User: The target is the DUF6894 domain-containing protein from Microvirga.

Target sequence: MAHCYFDVLNGKQVMRDDEGSEFDSLDTAVQGVARSAAEIGTDRLAKSDTSHVVIVVRDEQDQRACTVTASMKIDWHDQSPQTYHLWSA

Starting nanobody, numbered sequentially along the chain: EVQLVESGGGLVQPGGSLRLSCAASGYTGLFGYMGWYRQAPGKGREFVAAISLVESTNYADSVKGRFTISRDNSKNTVYLQMNSLRAEDTAVYYCAARKLTDSRRDYWGQGTQVTVSS

Modelled complex:
Amino acid sequence: MAHCYFDVLNGKQVMRDDEGSEFDSLDTAVQGVARSAAEIGTDRLAKSDTSHVVIVVRDEQDQRACTVTASMKIDWHDQSPQTYHLWSA
Amino acid sequence: EVQLVESGGGLVQPGGSLRLSCAASGYTGLFGYMGWYRQAPGKGREFVAAISLVESTNYADSVKGRFTISRDNSKNTVYLQMNSLRAEDTAVYYCAARKLTDSRRDYWGQGTQVTVSS
Repeated sequence: MAHCYFDVLNGKQVMRDDEGSEFDSLDTAVQGVARSAAEIGTDRLAKSDTSHVVIVVRDEQDQRACTVTASMKIDWHDQSPQTYHLWSA
Repeated sequence: EVQLVESGGGLVQPGGSLRLSCAASGYTGLFGYMGWYRQAPGKGREFVAAISLVESTNYADSVKGRFTISRDNSKNTVYLQMNSLRAEDTAVYYCAARKLTDSRRDYWGQGTQVTVSS
């Protein structure tokens, strides 16, 4: 069992989690937060070519155990008049 | 146990405004998302607006430009400012939230009635 705290970086300020939550392990906590960060990042990417979501996982000793970063971007490429297909099967 | 309680519903004339609030109790951790759905009589529940913990917002096309969602993370509270109300906005409005660390479960309020009529 691990009690973990999750601080979210919003670019303007840190949203600190003072309540925390219980998990079977630190790894379980990290996997859950990673899924959430990816979901939030995907929604942000729908409005922009980039998204960057950072969540810091702290343990019971108020130490940073890891940082979960979900970064995604869309790089648009210049396309020639020639047709370019990824689906040939 | 997480409980979501909506308030601010009521009767309003077309063109009027209302502000809905939804406060979470029984949980002081972070919600990755908070939002609003609505259900008109005889229709299915439809999405209205959502706001993420990093304040990224999404709106249904039918409310864009008229409704504004916001949240106060220090109070675990989400708001919906509804302007330029129309008869078609008449519905029960439900608050919804999803914990940051448990994307498998959505929490729902009991709903608040919004009625737009002359």

Expert: All structures and effects on binding described here come from a predictive model, not from experiments.

User: What happens with Y33->L + E55->G in the nanobody?

Expert: This mutant is a poorer predicted binder than the starting design, which remains the reference. Binder Y33, in CDR1, rests against target E39, I40 and D43, hydrogen bonding to D43 and the E39 backbone. Binder E55, in CDR2, has no stable partner. Leucine lacks tyrosine's hydroxyl, a plausible cost, but the mutant cannot be placed reliably on the target and the two effects are not separated.

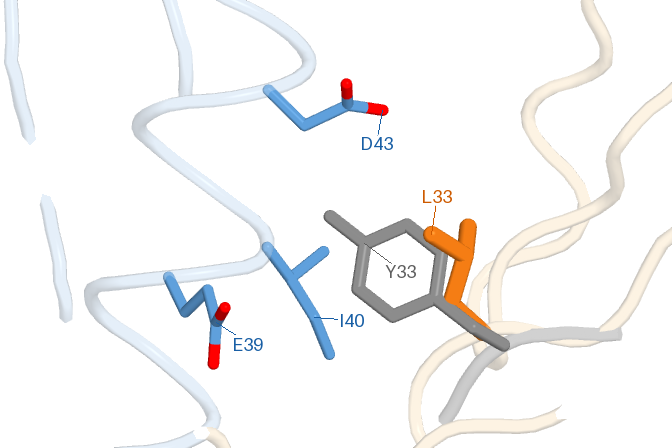
Y33->L beside target E39, I40 and D43, with the old side chain gray, the new one orange and target residues blue. These views use one predicted model apiece and draw its polar contacts as dashes; some don't hold up in repeat predictions, and the text doesn't count them.

User: What about Y33->M alone?

Expert: It underperforms in silico, and the model finds no convincing binding arrangement. Methionine is flexible and hydrophobic, but has neither a ring nor a hydroxyl. Since nothing else changes, this suggests that the target helix around E39 and D43 suits tyrosine's combination of flat packing surface and hydrogen bonding.

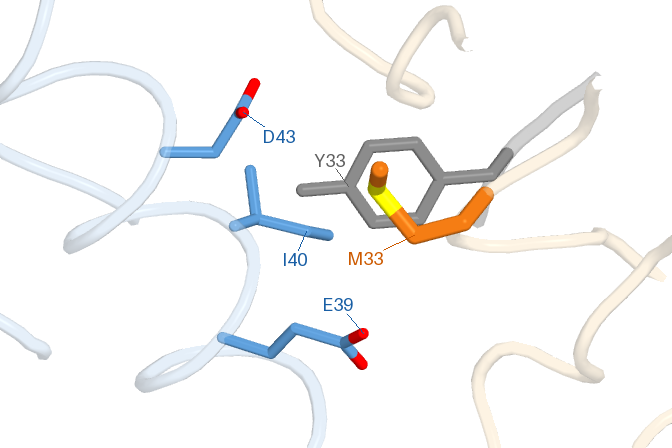
Y33->M with target E39, I40 and D43.

User: How does L30->M + S52->L fare?

Expert: The pair is disfavored by the calculation. In the reference, binder L30 in CDR1 touches target D17, and binder S52 in CDR2 lies against target I40. Leucine might crowd a spot that accommodates a small serine, but the mutant's placement is uncertain and either mutation could be responsible.

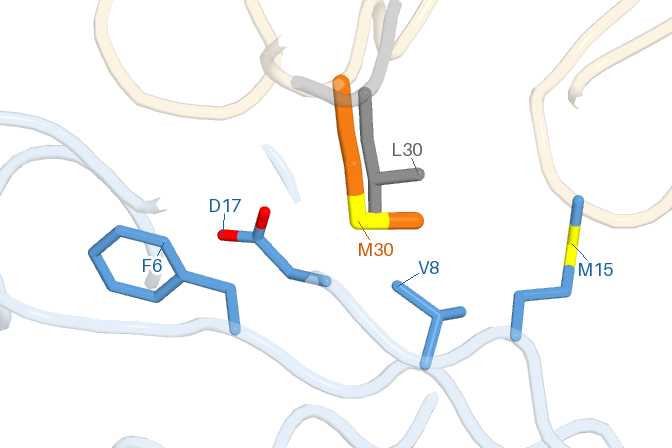
L30->M near target F6, V8, M15 and D17.

User: And Y33->I + L100->T?

Expert: This combination is predicted to diminish binding, with no dependable complex to inspect. Isoleucine cannot supply the side-chain hydrogen bonds of binder Y33. In CDR3, binder L100 leans on target I55 while its backbone bonds to target S36. Threonine could in principle keep that bond, but offers less hydrophobic surface, so both mutations may contribute.

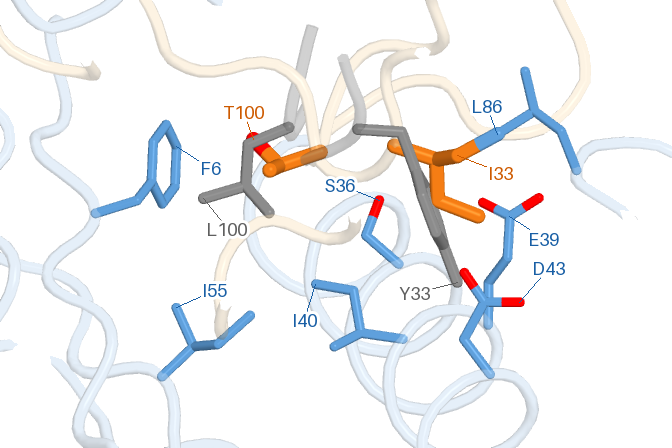
Y33->I + L100->T among target residues including S36, E39, I40, D43 and I55.

User: What does T101->H do?

Expert: It outperforms the starting design in silico and becomes the reference. Binder T101, in CDR3, contacts target F6, F23 and V33. Histidine keeps the phenylalanines, gives up V33, and both touches and hydrogen bonds to target S21. A polar aromatic ring plausibly suits this patch, where aromatic side chains adjoin a hydroxyl. CDR1 adjusts too: binder Y27 meets target E19, binder T28 trades packing for a backbone hydrogen bond to that glutamate, and binder L30 reaches target M15.

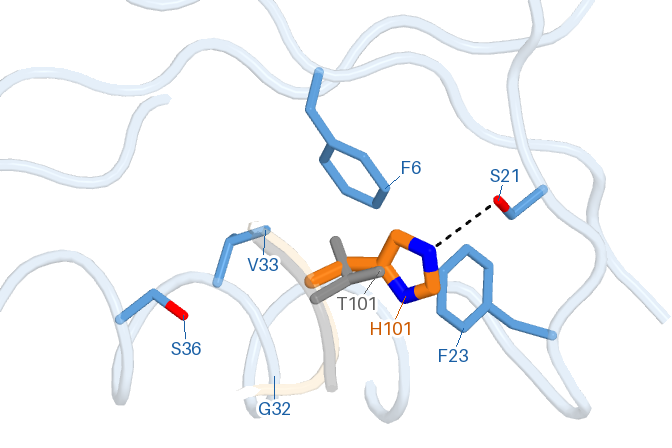
T101->H with target F6, S21, F23 and V33 among its neighbors.

User: On that reference, what comes of Y33->M + L53->M?

Expert: The calculation strongly disfavors it and yields no reliable complex. The mutant removes the tyrosine that bonds to target E39 and D43, and also replaces binder L53, a CDR2 residue seated on target strand residues V8 and M15. Y33->M is already unfavorable alone, but against a different reference, so the share due to L53->M is unclear.

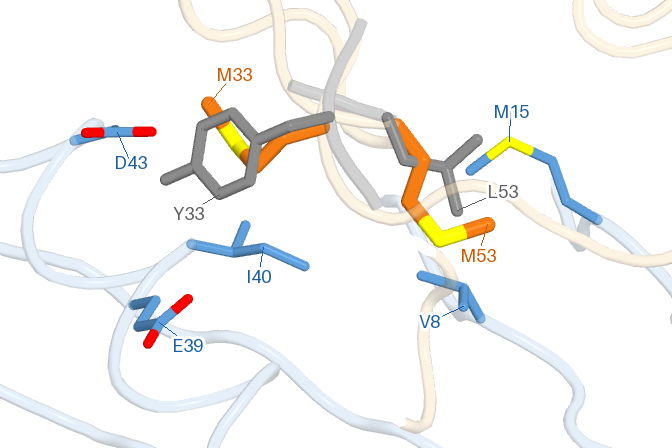
Y33->M + L53->M with target V8, M15, E39, I40 and D43.

User: What if the only mutation is L53->H?

Expert: That gives a far poorer predicted binder, whose position on the target is unresolved. Target V8 and M15 offer leucine a nonpolar surface. Histidine has a different shape and brings ring nitrogens that would probably lack hydrogen-bond partners there.

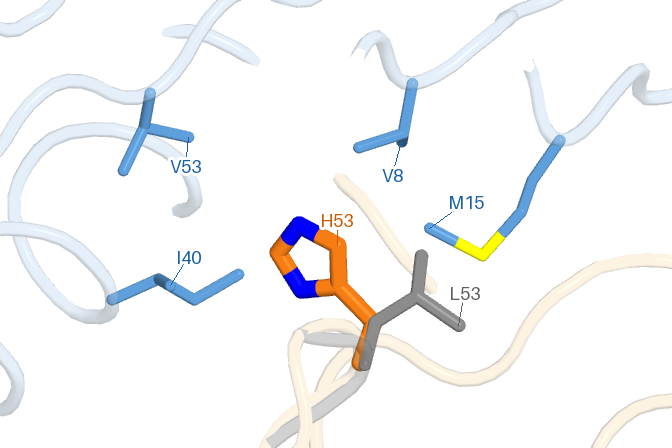
L53->H laid onto the earlier design's pose, with target V8, M15, I40 and V53.

User: How about H101->R?

Expert: It is predicted to diminish binding sharply. Binder H101 fits against target F6, S21 and F23 and bonds to the serine, whereas the arginine mutant has no trustworthy docked structure. Arginine can also donate hydrogen bonds, but its length and positive charge are probably a poor match for this largely aromatic site.

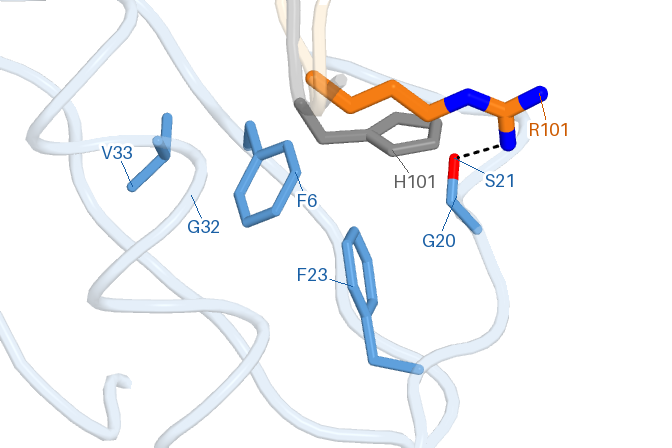
H101->R near target residues including F6, S21 and F23.

User: What is the result for L53->D + V54->Y?

Expert: This mutant underperforms by a wide margin in silico, and the model cannot settle on how it binds. Aspartate puts a charge where binder L53 covers target V8 and M15. Next door, tyrosine adds considerable bulk where binder V54 meets target N10 and R44. Burying a carboxylate is a likely penalty, though the tyrosine cannot be judged separately.

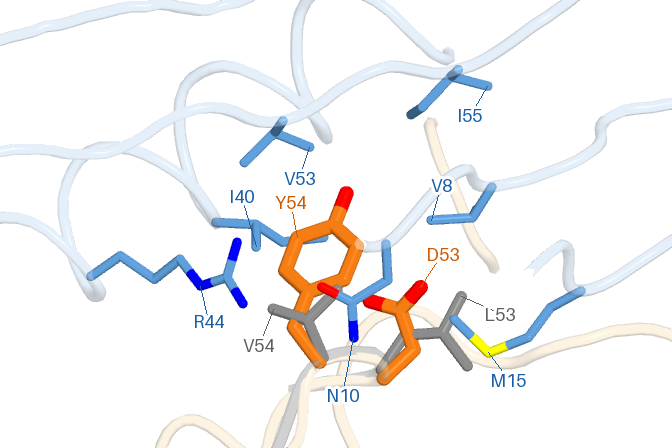
L53->D + V54->Y laid onto the earlier design's pose, near target residues including V8, N10, M15 and R44.

User: And V54->L?

Expert: It is predicted to boost binding, and joins H101 in the reference. Like valine, leucine at this CDR2 position touches target N10 and R44, but it also extends to target I40 and V53. The extra carbon appears to let it fill hydrophobic space between the target's helix and sheet that valine cannot reach.

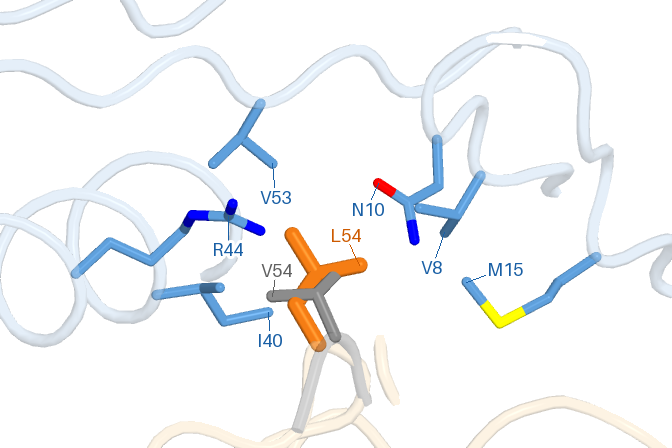
V54->L surrounded by target V8, N10, M15, I40, R44 and V53.

User: What follows from R104->Q?

Expert: Predicted binding is essentially unchanged, so the reference keeps arginine. Binder R104, in CDR3, lies against target R35 despite their shared positive charge. Glutamine removes the repulsion but only grazes R35, so the electrostatic relief may be offset by lost packing.

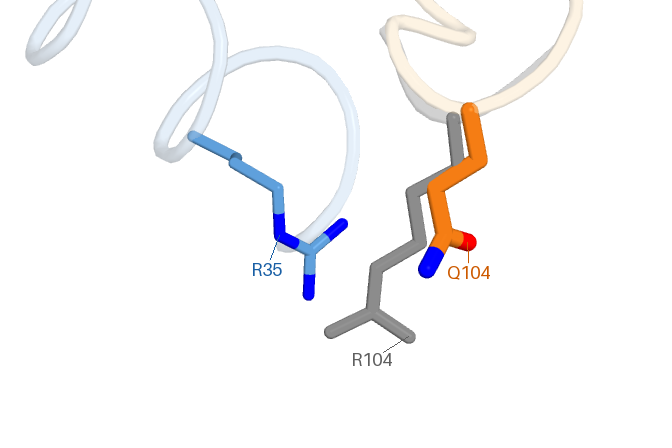
R104->Q next to target R35.

User: How does G29->Y turn out?

Expert: It is disfavored by the calculation. Binder G29, in CDR1, only skims target D17 and E19. Tyrosine contacts target F6, R16 and D17 and hydrogen bonds to the backbone of target F6 and M15, while binder R98 gains a salt bridge to target E39. However, binder Y27 leaves target E19, binder L30 leaves target V8, and binder S103 loses its bond to target E39. Making room for the ring seems to cost more than its new contacts return.

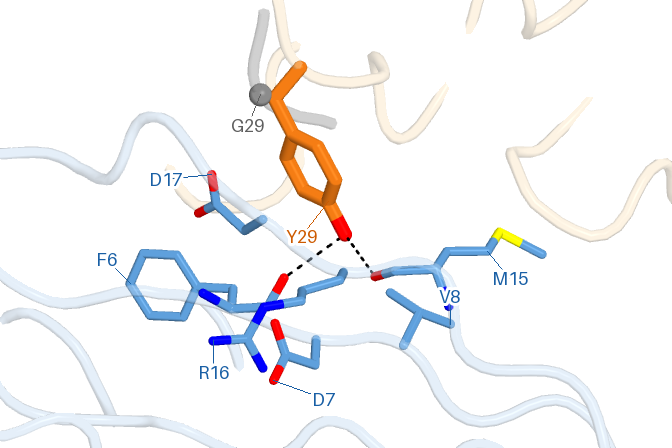
G29->Y with target F6, D7, V8, M15, R16 and D17.

User: What about G32->A + H101->S?

Expert: The result is a poorer predicted binder. Binder position 32, in CDR1, hardly engages the target as either glycine or alanine. Binder S101 still touches target F6 and F23 but misses S21. Elsewhere, binder Y33 gains a bond to the target I40 backbone and binder R98 pairs with target E39, while binder S103 and R104 lose their holds on target E39 and R35. Removing the histidine ring is a plausible cause, though it is not isolated.

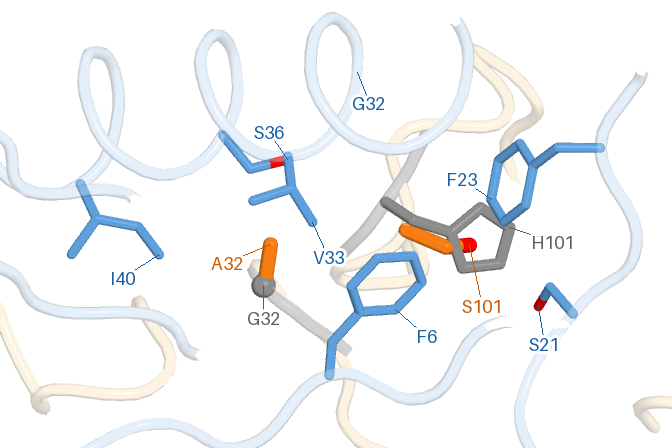
G32->A + H101->S near target residues including F6, S21, F23, S36 and I40.

User: And H101->S + S103->A?

Expert: This pair underperforms in silico as well. Here binder S101 keeps the hydrogen bond to target S21 and contact with F6, but loses F23. Binder A103 rests on target R35 and cannot make serine's bond to target E39, which instead pairs with binder R98. Either mutation may matter, but preserving the S21 bond is not enough to match the reference.

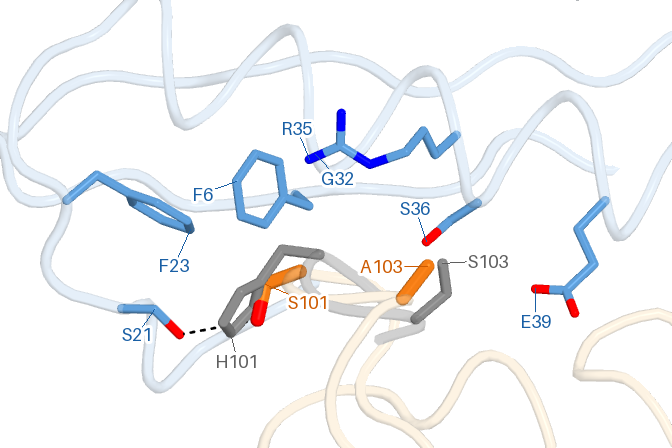
H101->S + S103->A with target residues including F6, S21, F23, R35 and E39.

User: What happens with T28->R + S56->D?

Expert: The calculation favors this mutant, and both mutations are carried forward. In CDR2, binder S56 touches target D43, whereas aspartate lies against target R44 and forms a salt bridge with it. In CDR1, binder R28 retains the backbone hydrogen bond to target E19 but loses threonine's side-chain bond. Binder S52 also slips off target I40. The new charge pair is the most visible explanation, although neither mutation is tested alone.

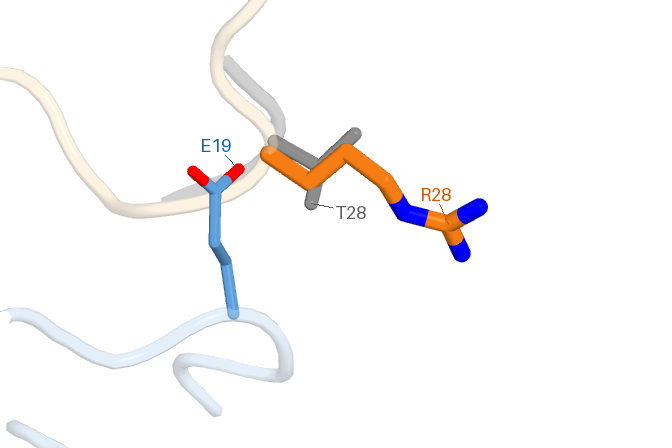
T28->R beside target E19.

User: How does G26->L + L100->I compare?

Expert: It is a better predicted binder and takes over as the reference. Binder position 26, in CDR1, only brushes target E19 before and after. Binder I100 preserves the contact with target I55 and the backbone bond to target S36, and adds target F6 and V8. Binder R28 gains a backbone-to-backbone bond with target D18, and binder L30 meets target D17, although binder H101 loses its bond to target S21. Isoleucine's branching may fit the hydrophobic sheet better, but credit cannot be divided between the mutations.

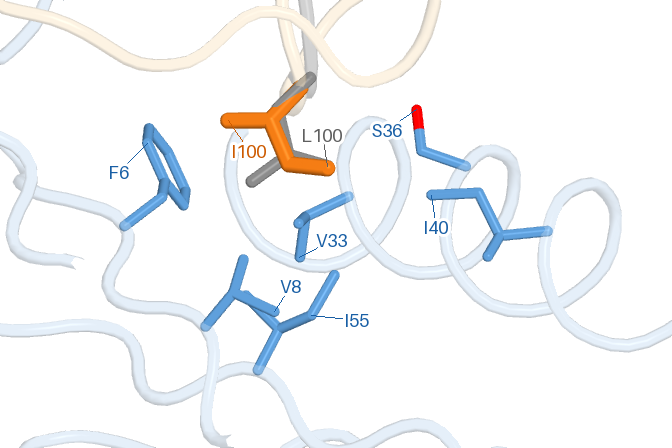
L100->I among target F6, V8, V33, S36, I40 and I55.

User: What does L53->F do?

Expert: It is predicted to diminish binding greatly. Phenylalanine keeps target V8 but exchanges M15 for target I40 and V53. Binder L30 loses target D17, while binder H101 regains its bond to target S21 and binder S103 touches target S36. These contacts do not readily explain so large a drop. Together with the histidine result, it suggests that the site needs leucine's shape as well as its hydrophobicity.

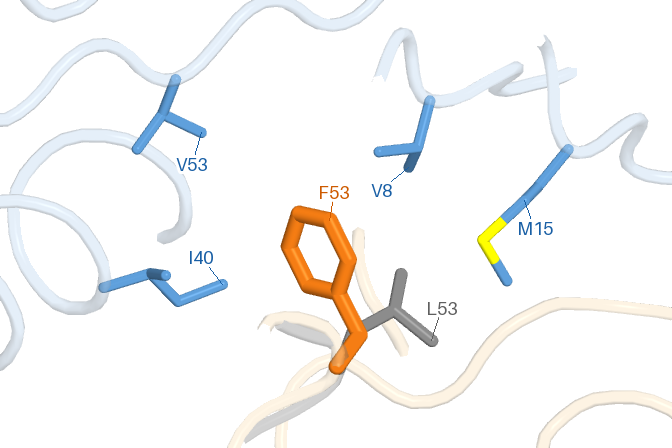
L53->F with target V8, M15, I40 and V53.

User: And D102->N?

Expert: It performs about the same in silico, and the reference keeps aspartate. Either residue at this CDR3 position makes only glancing contact with target S36, which probably explains why removing the charge matters little.

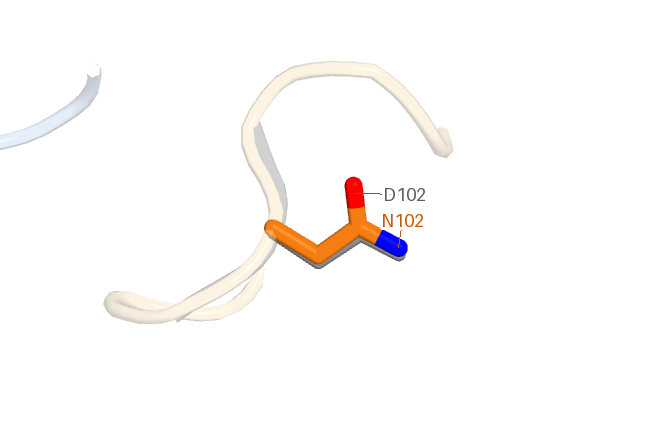
D102->N, with no target residue close enough to be drawn.

User: Which design comes out best overall?

Expert: The one carrying G26->L + T28->R + V54->L + S56->D + L100->I + T101->H. It is a far better predicted binder than the start, and its interface is modelled with confidence.

Final sequence: EVQLVESGGGLVQPGGSLRLSCAASLYRGLFGYMGWYRQAPGKGREFVAAISLLEDTNYADSVKGRFTISRDNSKNTVYLQMNSLRAEDTAVYYCAARKIHDSRRDYWGQGTQVTVSS

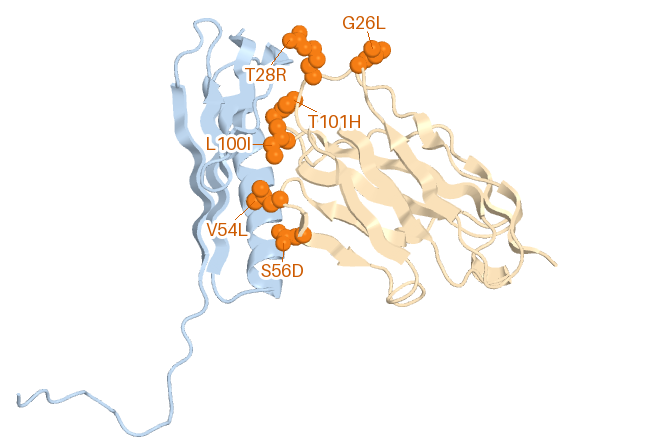
The whole final complex, with the target pale blue, the binder pale orange and side chains that differ from the start as orange spheres.

User: What does this target want from a binder?

Expert: The predictions favor closely fitted aliphatic side chains across the target's sheet and neighboring helix. That means leucine at binder 53 on target V8 and M15, leucine at binder 54 reaching target I40, and, in the best design, isoleucine at binder 100 against target F6, V8 and I55. Polar aromatic rings are favored alongside them: tyrosine at binder 33, bonding to target E39 and D43, and histidine at binder 101 against target F6, S21 and F23.

Around this core, the favored design runs its CDR1 backbone along target D18 and E19 and rests binder L30 on target V8 and M15. It also pairs binder D56 with target R44, the binder T57 backbone with target K47, and binder S103 with target E39. Removing the charge at binder 102 or 104 makes little computed difference.

The predictions argue against replacing binder Y33 with a purely nonpolar side chain, or placing a ring at binder 53, arginine at 101 or tyrosine at 29. Aspartate at binder 53 and serine at 101 also look unfavorable, though they appear only in combinations. Added bulk is favored where it appears to fill available space, and new contacts alone do not guarantee better predicted binding.